Designing an antibody Fv against a Piscirickettsiaceae carrier domain

The target is a carrier domain-containing protein from Piscirickettsiaceae.

Target sequence: MTQSAQTLTDIEAALIECIQDSAGQQGTLTSTSNFVQSGLLDSFAILSLIMQLEQQFAIKFTIDELANTELQTVSGMAQAIADKLAQNASN

Starting Fv, with VH and VL each numbered sequentially: VH: EVQLVESGGGLVQPGGSLRLSCAASGFDVDKNLVHWVRQAPGKGLEWVAVILRKLGITAYADSVKGRFTISADTSKNTAYLQMNSLRAEDTAVYYCARGISELPLFIEYWGQGTLVTVSS VL: DIQMTQSPSSLSASVGDRVTITCRASQDVSDKLAWYQQKPGKAPKLLIYSADTLQSGVPSRFSGSGSGTDFTLTISSLQPEDFATYYCQQSYKGSLTFGQGTKVEIK

The two are predicted to dock like this:
Amino acid sequence: MTQSAQTLTDIEAALIECIQDSAGQQGTLTSTSNFVQSGLLDSFAILSLIMQLEQQFAIKFTIDELANTELQTVSGMAQAIADKLAQNASN
Amino acid sequence: EVQLVESGGGLVQPGGSLRLSCAASGFDVDKNLVHWVRQAPGKGLEWVAVILRKLGITAYADSVKGRFTISADTSKNTAYLQMNSLRAEDTAVYYCARGISELPLFIEYWGQGTLVTVSS
Amino acid sequence: DIQMTQSPSSLSASVGDRVTITCRASQDVSDKLAWYQQKPGKAPKLLIYSADTLQSGVPSRFSGSGSGTDFTLTISSLQPEDFATYYCQQSYKGSLTFGQGTKVEIK
Repeated sequence: MTQSAQTLTDIEAALIECIQDSAGQQGTLTSTSNFVQSGLLDSFAILSLIMQLEQQFAIKFTIDELANTELQTVSGMAQAIADKLAQNASN
Repeated sequence: EVQLVESGGGLVQPGGSLRLSCAASGFDVDKNLVHWVRQAPGKGLEWVAVILRKLGITAYADSVKGRFTISADTSKNTAYLQMNSLRAEDTAVYYCARGISELPLFIEYWGQGTLVTVSS
Repeated sequence: DIQMTQSPSSLSASVGDRVTITCRASQDVSDKLAWYQQKPGKAPKLLIYSADTLQSGVPSRFSGSGSGTDFTLTISSLQPEDFATYYCQQSYKGSLTFGQGTKVEIK
């Protein structure tokens, strides 16, 4: 069973695409970069990105979750999305 | 119940400064988007600024960048708009506003506004 | 900045009329559009968000439609309390921008 690994990879790819669309395609983006605090995105782009992710994945983040710097990386955010999706599916 | 109460408006000369306050109740300024929106007499609405204090996020309309600063004091549950280098075109009623819960950029709650007049 | 253009700038209508107001964005804003009602001397009131979602407490005679660049607010049967100025607002990229407003007056 590799469903969780395939789902996470798909989520990371979607997240990278959203960030690159917001940043204008010229920033260097790694899975461990902090895309909130790095200056890659302006403040309005960060707000727009979060709203886009919530809509695309049908999930909600709390502000306390978003303030957690571990969730401000591609890998951390992708894992948080995967966890929320798994919780929705099991109930 | 959600309430926003603006204060600090008044008459000021061009080039002057003024600080507006937005006292909030019924929600935590630290964890919600707080906006300033203005309306010049007889004119339409113009978004001015937003803050999400918990994430350190601020954004401004181009018409005010470099002159206005939005901030918040969480111990007083109050947002502020510091307005510097004021111009006649800044004359307006200034509304403090909160978006819909859960990271909204759509505005649900509005204060009653405070009038700023910039005139010689 | 994304420019929001409302049509018409004003209209006169009678109680019971169907009223349609349009809003055009200078570029794609997806469904990130809201409609507000404002009466003289009052703060704006949110009617519709996300293009077609009715805010709680707003009468069902109000409806919104559209996506991308073209959006419509419809009042199916105009009531005396609906005479006001209406604004659209986008919140997609760049900033939050409002249309110039549409004044609905009694005929």

All structures and binding effects here are computed predictions, presumably sensible estimates but not measurements.

The first design, VL Tyr92Leu in CDR-L3, leaves predicted binding about the same. The tyrosine has no stable contact with the target, and the leucine only grazes target Ser48, so little is lost or gained. The starting Fv remains the parent sequence.

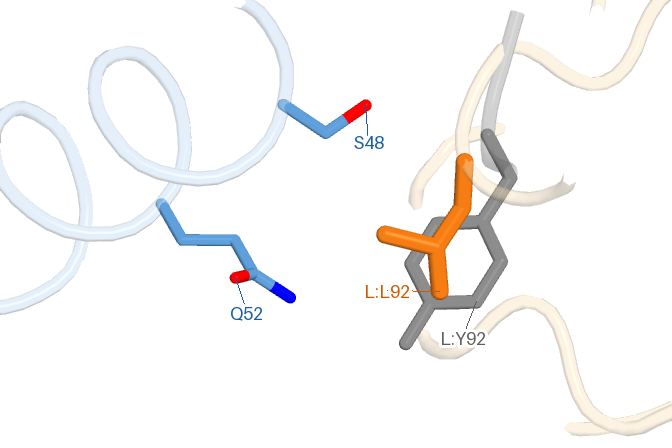
VL Tyr92Leu near target Ser48 and Gln52, with the old side chain gray, the new one orange and target residues blue. Here and below, any dashes link polar atoms that lie close in one sampled model; the text follows the consensus of the predictions, so the two can differ.

Combining VH Leu33Phe in CDR-H1 with VL Tyr92Leu/Ser95Pro in CDR-L3 is predicted to weaken binding. In the parent sequence, VH Leu33 rests against target Leu47 and VL Ser95 brushes target Phe44. The variant cannot be placed reliably, so its contacts are unknown. Since VL Tyr92Leu is neutral alone, suspicion falls on the bulkier phenylalanine or the rigid proline. None is kept.

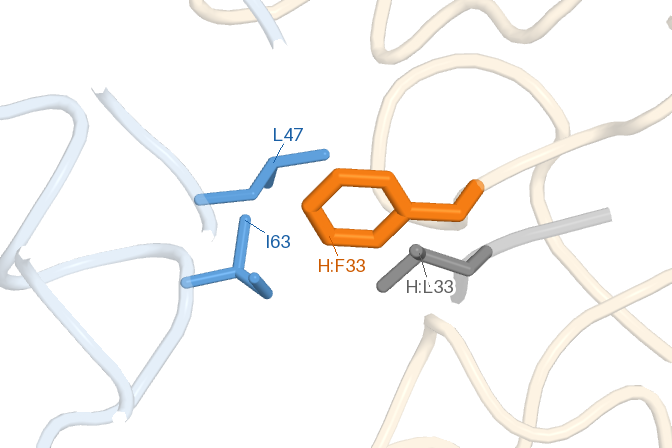
VH Leu33Phe with target Leu47 and Ile63.

With VH Glu102Lys in CDR-H3, the modelled interaction gets much weaker. The glutamate lies just within reach of target Lys60, so reversing its charge plausibly creates repulsion, although the new pose is too uncertain to confirm this. The glutamate stays.

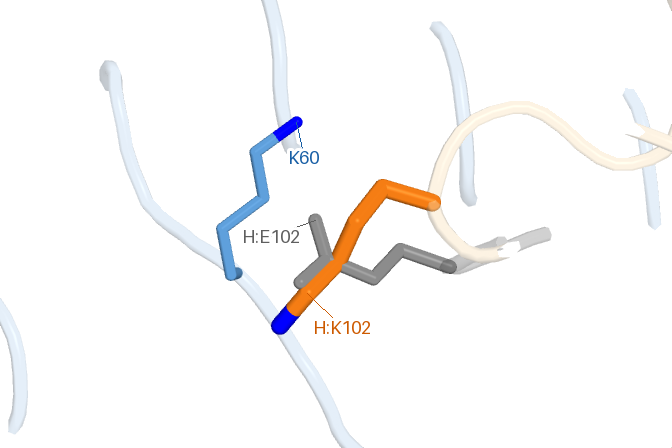
VH Glu102Lys with target Lys60.

VH Pro104Ser, also in CDR-H3, is predicted to strengthen binding and enters the parent sequence. Neither residue holds a steady target contact. Nearby, however, VH Glu102 now lies against target Ile63 and hydrogen-bonds to its backbone, while VH Leu105 loses contact with target Phe44. Proline restricts backbone geometry, so its removal may let the loop settle more favorably.

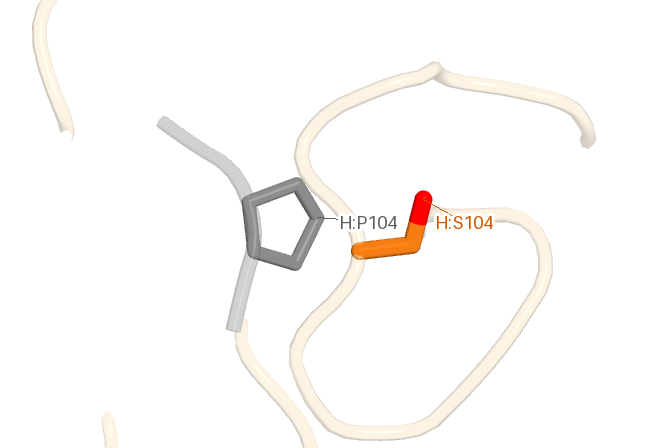
VH Pro104Ser, with no target residue close enough to show.

VL Lys93Arg in CDR-L3 makes little difference to predicted binding and is set aside. The lysine contacts target Gln52 and uses its backbone to hydrogen-bond with target Ser48, whereas the arginine only skims target Asp21, Phe44 and Ser48. VH Leu105 regains target Phe44, perhaps compensating.

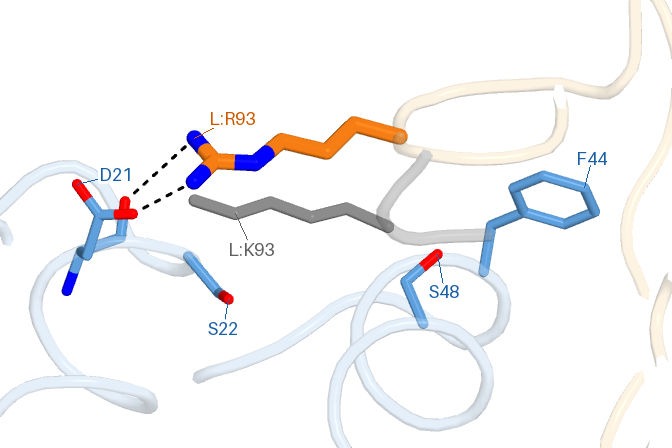
VL Lys93Arg near target Asp21, Phe44 and Ser48, with the old binder superimposed on the new pose.

VH Leu33Gln/Leu55Trp with VL Asp31Glu, spanning CDR-H1, CDR-H2 and CDR-L1, is predicted to destabilize the complex. VH Trp55 trades the leucine's packing with target Leu66 and Ala67 for Ile46, Ile50 and Leu66, plus a hydrogen bond to the Leu66 backbone. VL Glu31 hydrogen-bonds to target Gln55, which the aspartate hardly reaches. Polar VH Gln33, however, gives up target Leu47. That hydrophobic loss may outweigh the gains, but the effects cannot be separated, and all three substitutions are dropped.

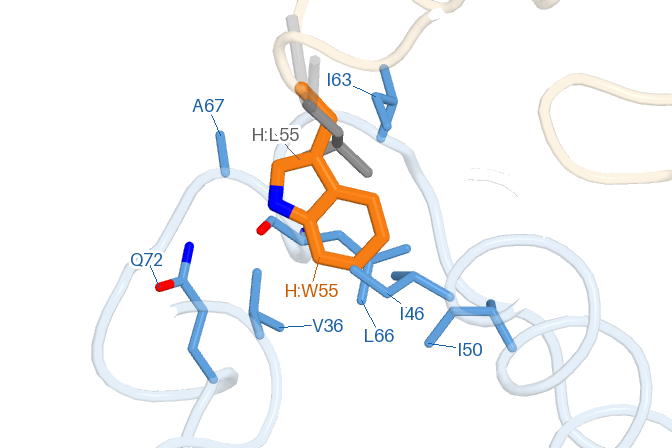
VH Leu55Trp with target Ile46, Ile50, Leu66 and Ala67 among its neighbors.

A design changing all three heavy-chain CDRs, VH Leu33Lys/Leu52Pro/Leu105Arg, is predicted to bind far more weakly and is discarded. The leucines contact target Leu47, Ile63 and Met51, respectively. No dependable pose emerges for the variant, but charges are probably costly against this nonpolar surface, and proline may distort CDR-H2.

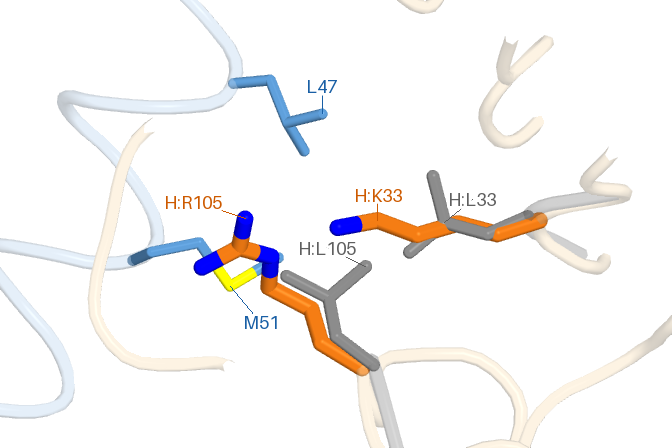
VH Leu33Lys/Leu105Arg near target Leu47 and Met51, with the variant superimposed on the earlier pose.

VH Lys54Arg/Glu102Asp with VL Gly94Lys is predicted to stabilize the complex, and this design becomes the parent sequence. In CDR-H2, VH Arg54 keeps target Ile63 and exchanges contact with Ala67 for a salt bridge to Asp64. The shorter VH Asp102 loses the glutamate's hold on target Ile63. In CDR-L3, VL Lys94 brushes target Asp42 and Phe44, where glycine brushed Phe44 and Met51. The salt bridge is an attractive explanation, though no substitution is isolated.

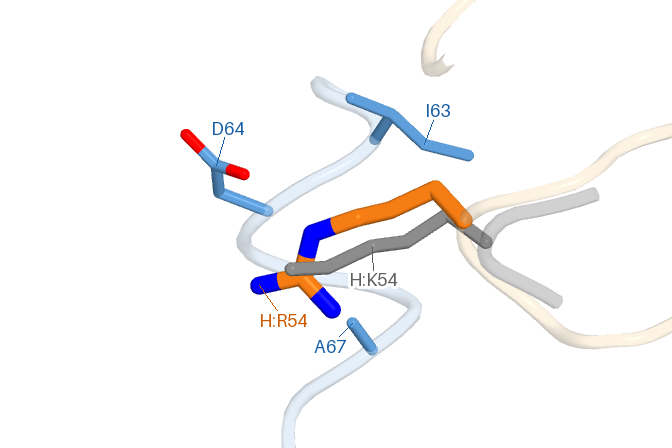
VH Lys54Arg with target Ile63, Asp64 and Ala67.

On this background, VL Lys93Arg again leaves the modelled interaction essentially unchanged and is not adopted. Both residues lie against target Asp21 and make backbone hydrogen bonds with target Ala45 and Ser48. Arginine loses the lysine's salt bridge and hydrogen bond to Asp21 and its contact with target Ser22, apparently at little cost.

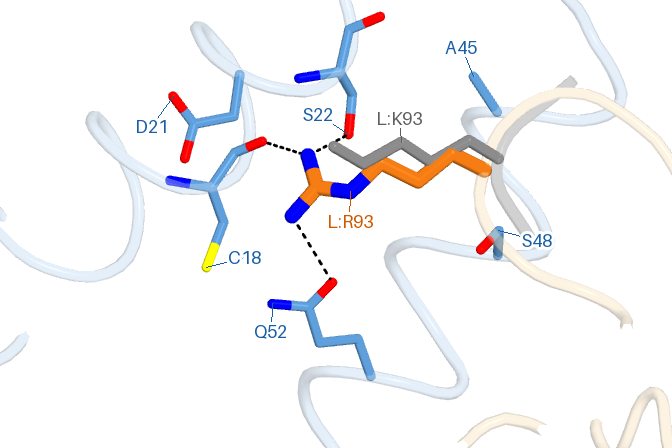
VL Lys93Arg with target Asp21, Ser22, Ala45 and Ser48.

VH Arg54Ser with VL Ser50Lys/Leu96Arg is predicted to weaken binding greatly. VH Ser54 loses the salt bridge to target Asp64 and scarcely reaches Ile63. In CDR-L2, VL Lys50 forfeits the serine's hydrogen bond to target Gln55. In CDR-L3, VL Arg96 still meets target Phe44 but brings charge to a hydrophobic contact. Any of these could contribute, and the parent sequence stands.

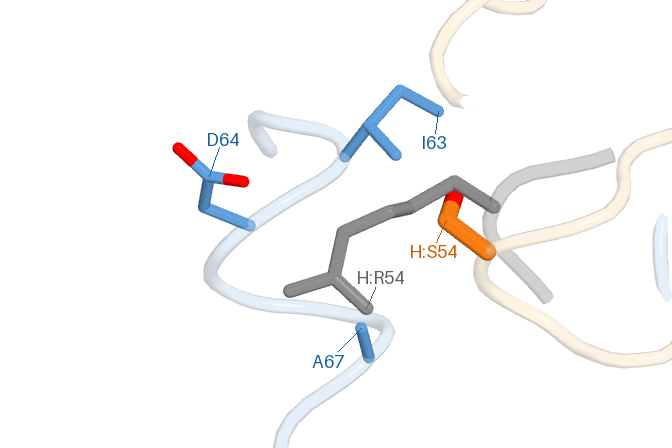
VH Arg54Ser with target Ile63, Asp64 and Ala67.

VH Thr58Val in CDR-H2 has no appreciable effect on predicted binding. This position hydrogen-bonds to target Ser43 through its backbone, which valine does too, so the threonine hydroxyl seems dispensable. The substitution is not carried forward.

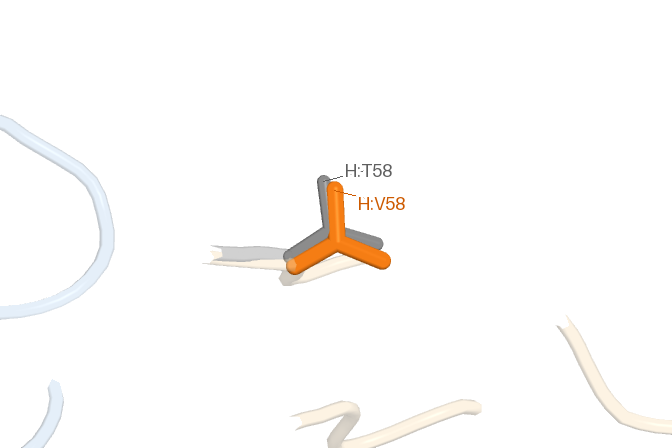
VH Thr58Val, with no target residue near enough to draw.

With VL Lys32Phe in CDR-L1, the Fv is predicted to bind more tightly. The lysine contacts target Gln52 and hydrogen-bonds to Gln55; the phenylalanine lies across both and reaches Met51. VL Tyr92 also gains backbone hydrogen bonds to target Ser48 and Gln52, although some packing is lost elsewhere. A broad nonpolar ring appears to suit this helical surface better than a flexible charged chain, and it joins the parent sequence.

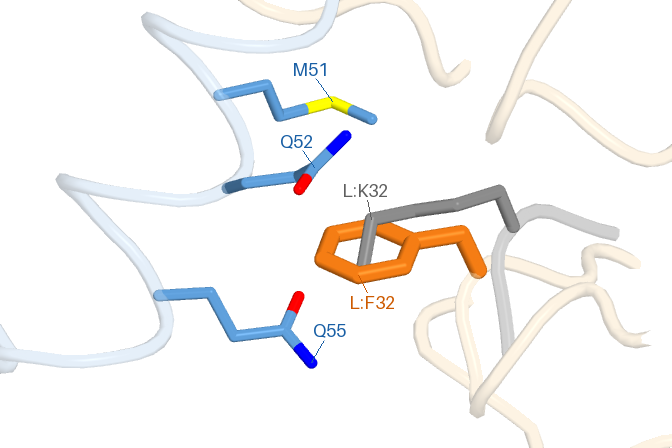
VL Lys32Phe with target Met51, Gln52 and Gln55.

When VH Leu105Phe accompanies VL Tyr92Leu/Lys93Arg, the modelled interaction gets stronger, and all three are kept. VH Phe105 covers the same target residues as the leucine: Phe44, Leu47, Ser48 and Met51. VL Leu92 retains the backbone hydrogen bond to target Ser48 but loses the one to Gln52, while VL Arg93 preserves the salt bridge to target Asp21. Elsewhere, salt bridges form from VH Lys31 to target Asp64 and from VH Asp102 to target Lys60. The VL substitutions are individually neutral on earlier backgrounds, which hints at a better fit for the ring without establishing it.

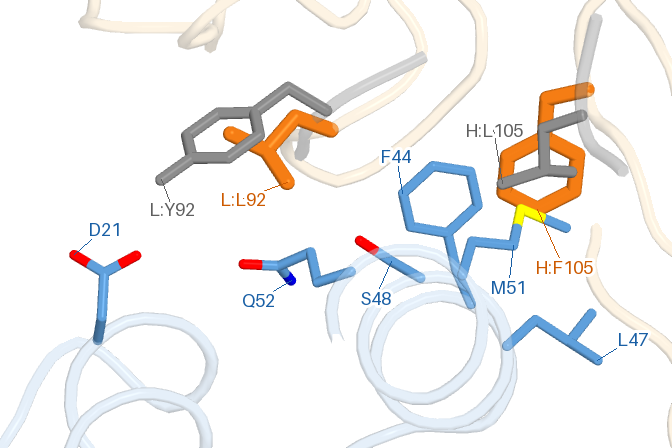
VH Leu105Phe and VL Tyr92Leu with target Phe44, Leu47, Ser48, Met51 and Gln52.

VH Leu52Thr/Asp102Tyr/Leu103Tyr, in CDR-H2 and CDR-H3, is predicted to destabilize the complex severely and is rejected. VH Thr52 and Tyr102 keep only glancing contact with target Ile63, and the salt bridge to target Lys60 disappears. VH Tyr103 shifts from the leucine's target partners, Ile50 and Met51, to Leu47, Ile50, Ile63 and Leu66, and hydrogen-bonds to the Leu47 backbone. Meanwhile VH Leu33 loses Leu47, so the wider reach may come at the expense of established contacts.

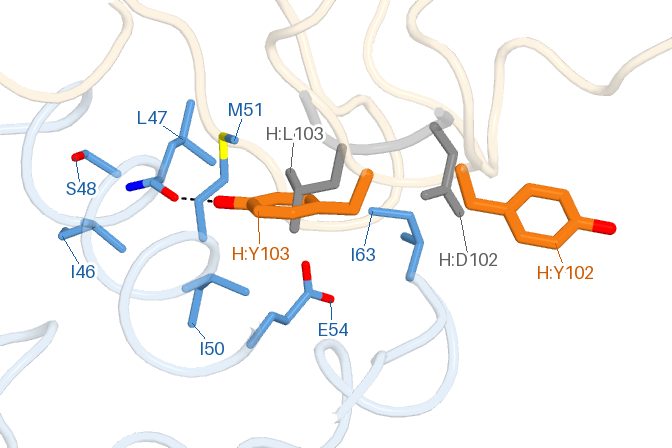
VH Asp102Tyr/Leu103Tyr with target Leu47, Ile50, Met51 and Ile63.

VL Ser91Gly in CDR-L3 is predicted to bind about as well as the parent sequence, which is retained. Serine lightly touches target Phe44 and Ser48, and glycine only Phe44, suggesting that this side chain contributes little.

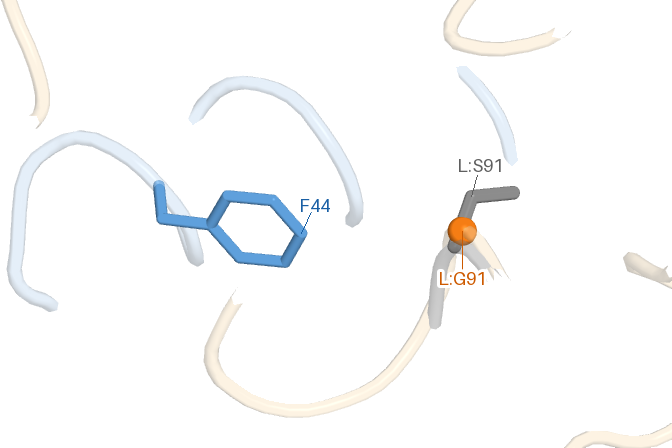
VL Ser91Gly with target Phe44.

VL Ser95Pro, now alone, is predicted to weaken binding and is left out. Locally, only a faint contact with target Phe44 vanishes. Farther away, VH Lys31, Leu33 and Thr58 lose interactions with target Ile63, Leu47 and Ser43, respectively, despite gains such as a salt bridge from VL Lys94 to target Asp42. Proline may reshape CDR-L3 and shift how the whole Fv sits.

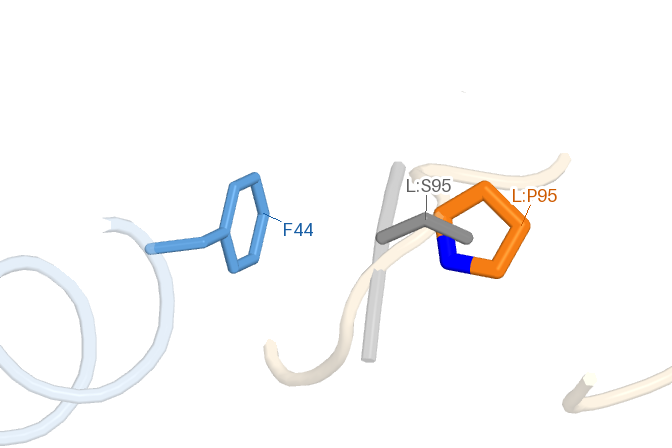
VL Ser95Pro with target Phe44.

For VH Ser104Ala/Phe105Asp with VL Asp31Ser, the modelled interaction gets far weaker. VH Asp105 keeps only target Met51 from the patch the ring covered, and VH Asp102 loses target Lys60 and Ile63. VH Ala104 gives up a marginal contact with Met51, while VL Ser31 still hydrogen-bonds to target Gln55. A small charged group facing the hydrophobic patch is the likeliest cause, though it is not tested alone. The parent sequence is unchanged.

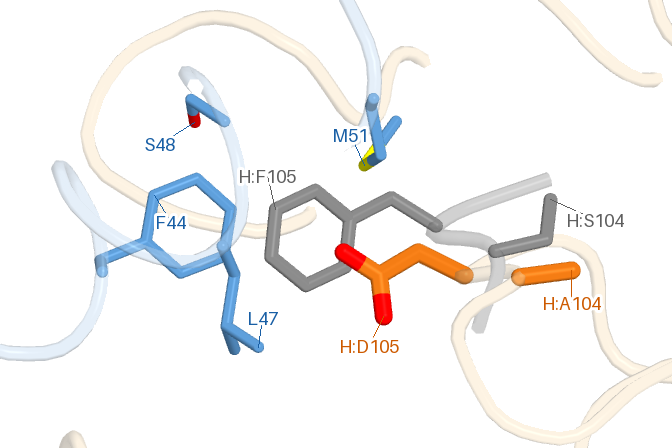
VH Ser104Ala/Phe105Asp with target Phe44, Leu47, Ser48 and Met51.

VH Phe105Leu with VL Arg93His/Leu96Met is predicted to bind more weakly and is not kept. VH Leu105 reaches the same target residues as the ring, and VL Met96 still meets target Phe44. VL His93, however, loses the salt bridge to target Asp21, and VH Asp102 releases target Lys60 and Ile63. Lost charge pairing and less complete packing could both matter.

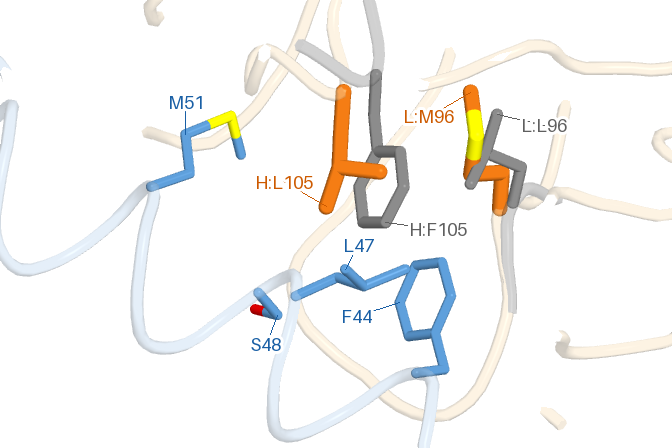
VH Phe105Leu and VL Leu96Met with target Phe44, Leu47, Ser48 and Met51.

The best design overall carries VH Lys54Arg/Glu102Asp/Pro104Ser/Leu105Phe and VL Lys32Phe/Tyr92Leu/Lys93Arg/Gly94Lys. It is predicted to bind far more tightly than the starting Fv, and its interface is modelled with confidence.

Final sequence: VH: EVQLVESGGGLVQPGGSLRLSCAASGFDVDKNLVHWVRQAPGKGLEWVAVILRRLGITAYADSVKGRFTISADTSKNTAYLQMNSLRAEDTAVYYCARGISDLSFFIEYWGQGTLVTVSS VL: DIQMTQSPSSLSASVGDRVTITCRASQDVSDFLAWYQQKPGKAPKLLIYSADTLQSGVPSRFSGSGSGTDFTLTISSLQPEDFATYYCQQSLRKSLTFGQGTKVEIK

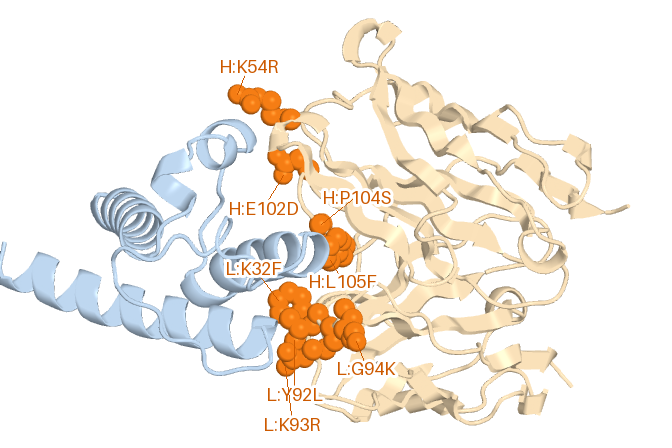
The final complex, with the target pale blue, the binder pale orange and side chains that differ from the start as orange spheres.

The predictions favor hydrophobic side chains over the target's helical patch of Phe44, Leu47, Ile50 and Met51, supplied by VH Leu33, Ile57, Leu103 and Phe105 and by VL Leu96. An aromatic ring at VL position 32 extends this cover to target Gln52 and Gln55, while VH Leu52 and Leu55 cover the area around target Ile63.

Around that core, they favor complementary charges: VH Lys31 and Arg54 for target Asp64, an acid at VH position 102 for target Lys60, and lysine or arginine at VL position 93 for target Asp21. VH position 58 and VL position 92 hydrogen-bond through their backbones and tolerate the side chains tried.

Serine is preferred to proline at both VH position 104 and VL position 95, and a positive charge at VH position 102 is strongly disfavored. With less certainty, because the evidence comes from combined substitutions, the predictions also argue against polar or charged replacements in the hydrophobic core and against giving up the surrounding salt bridges.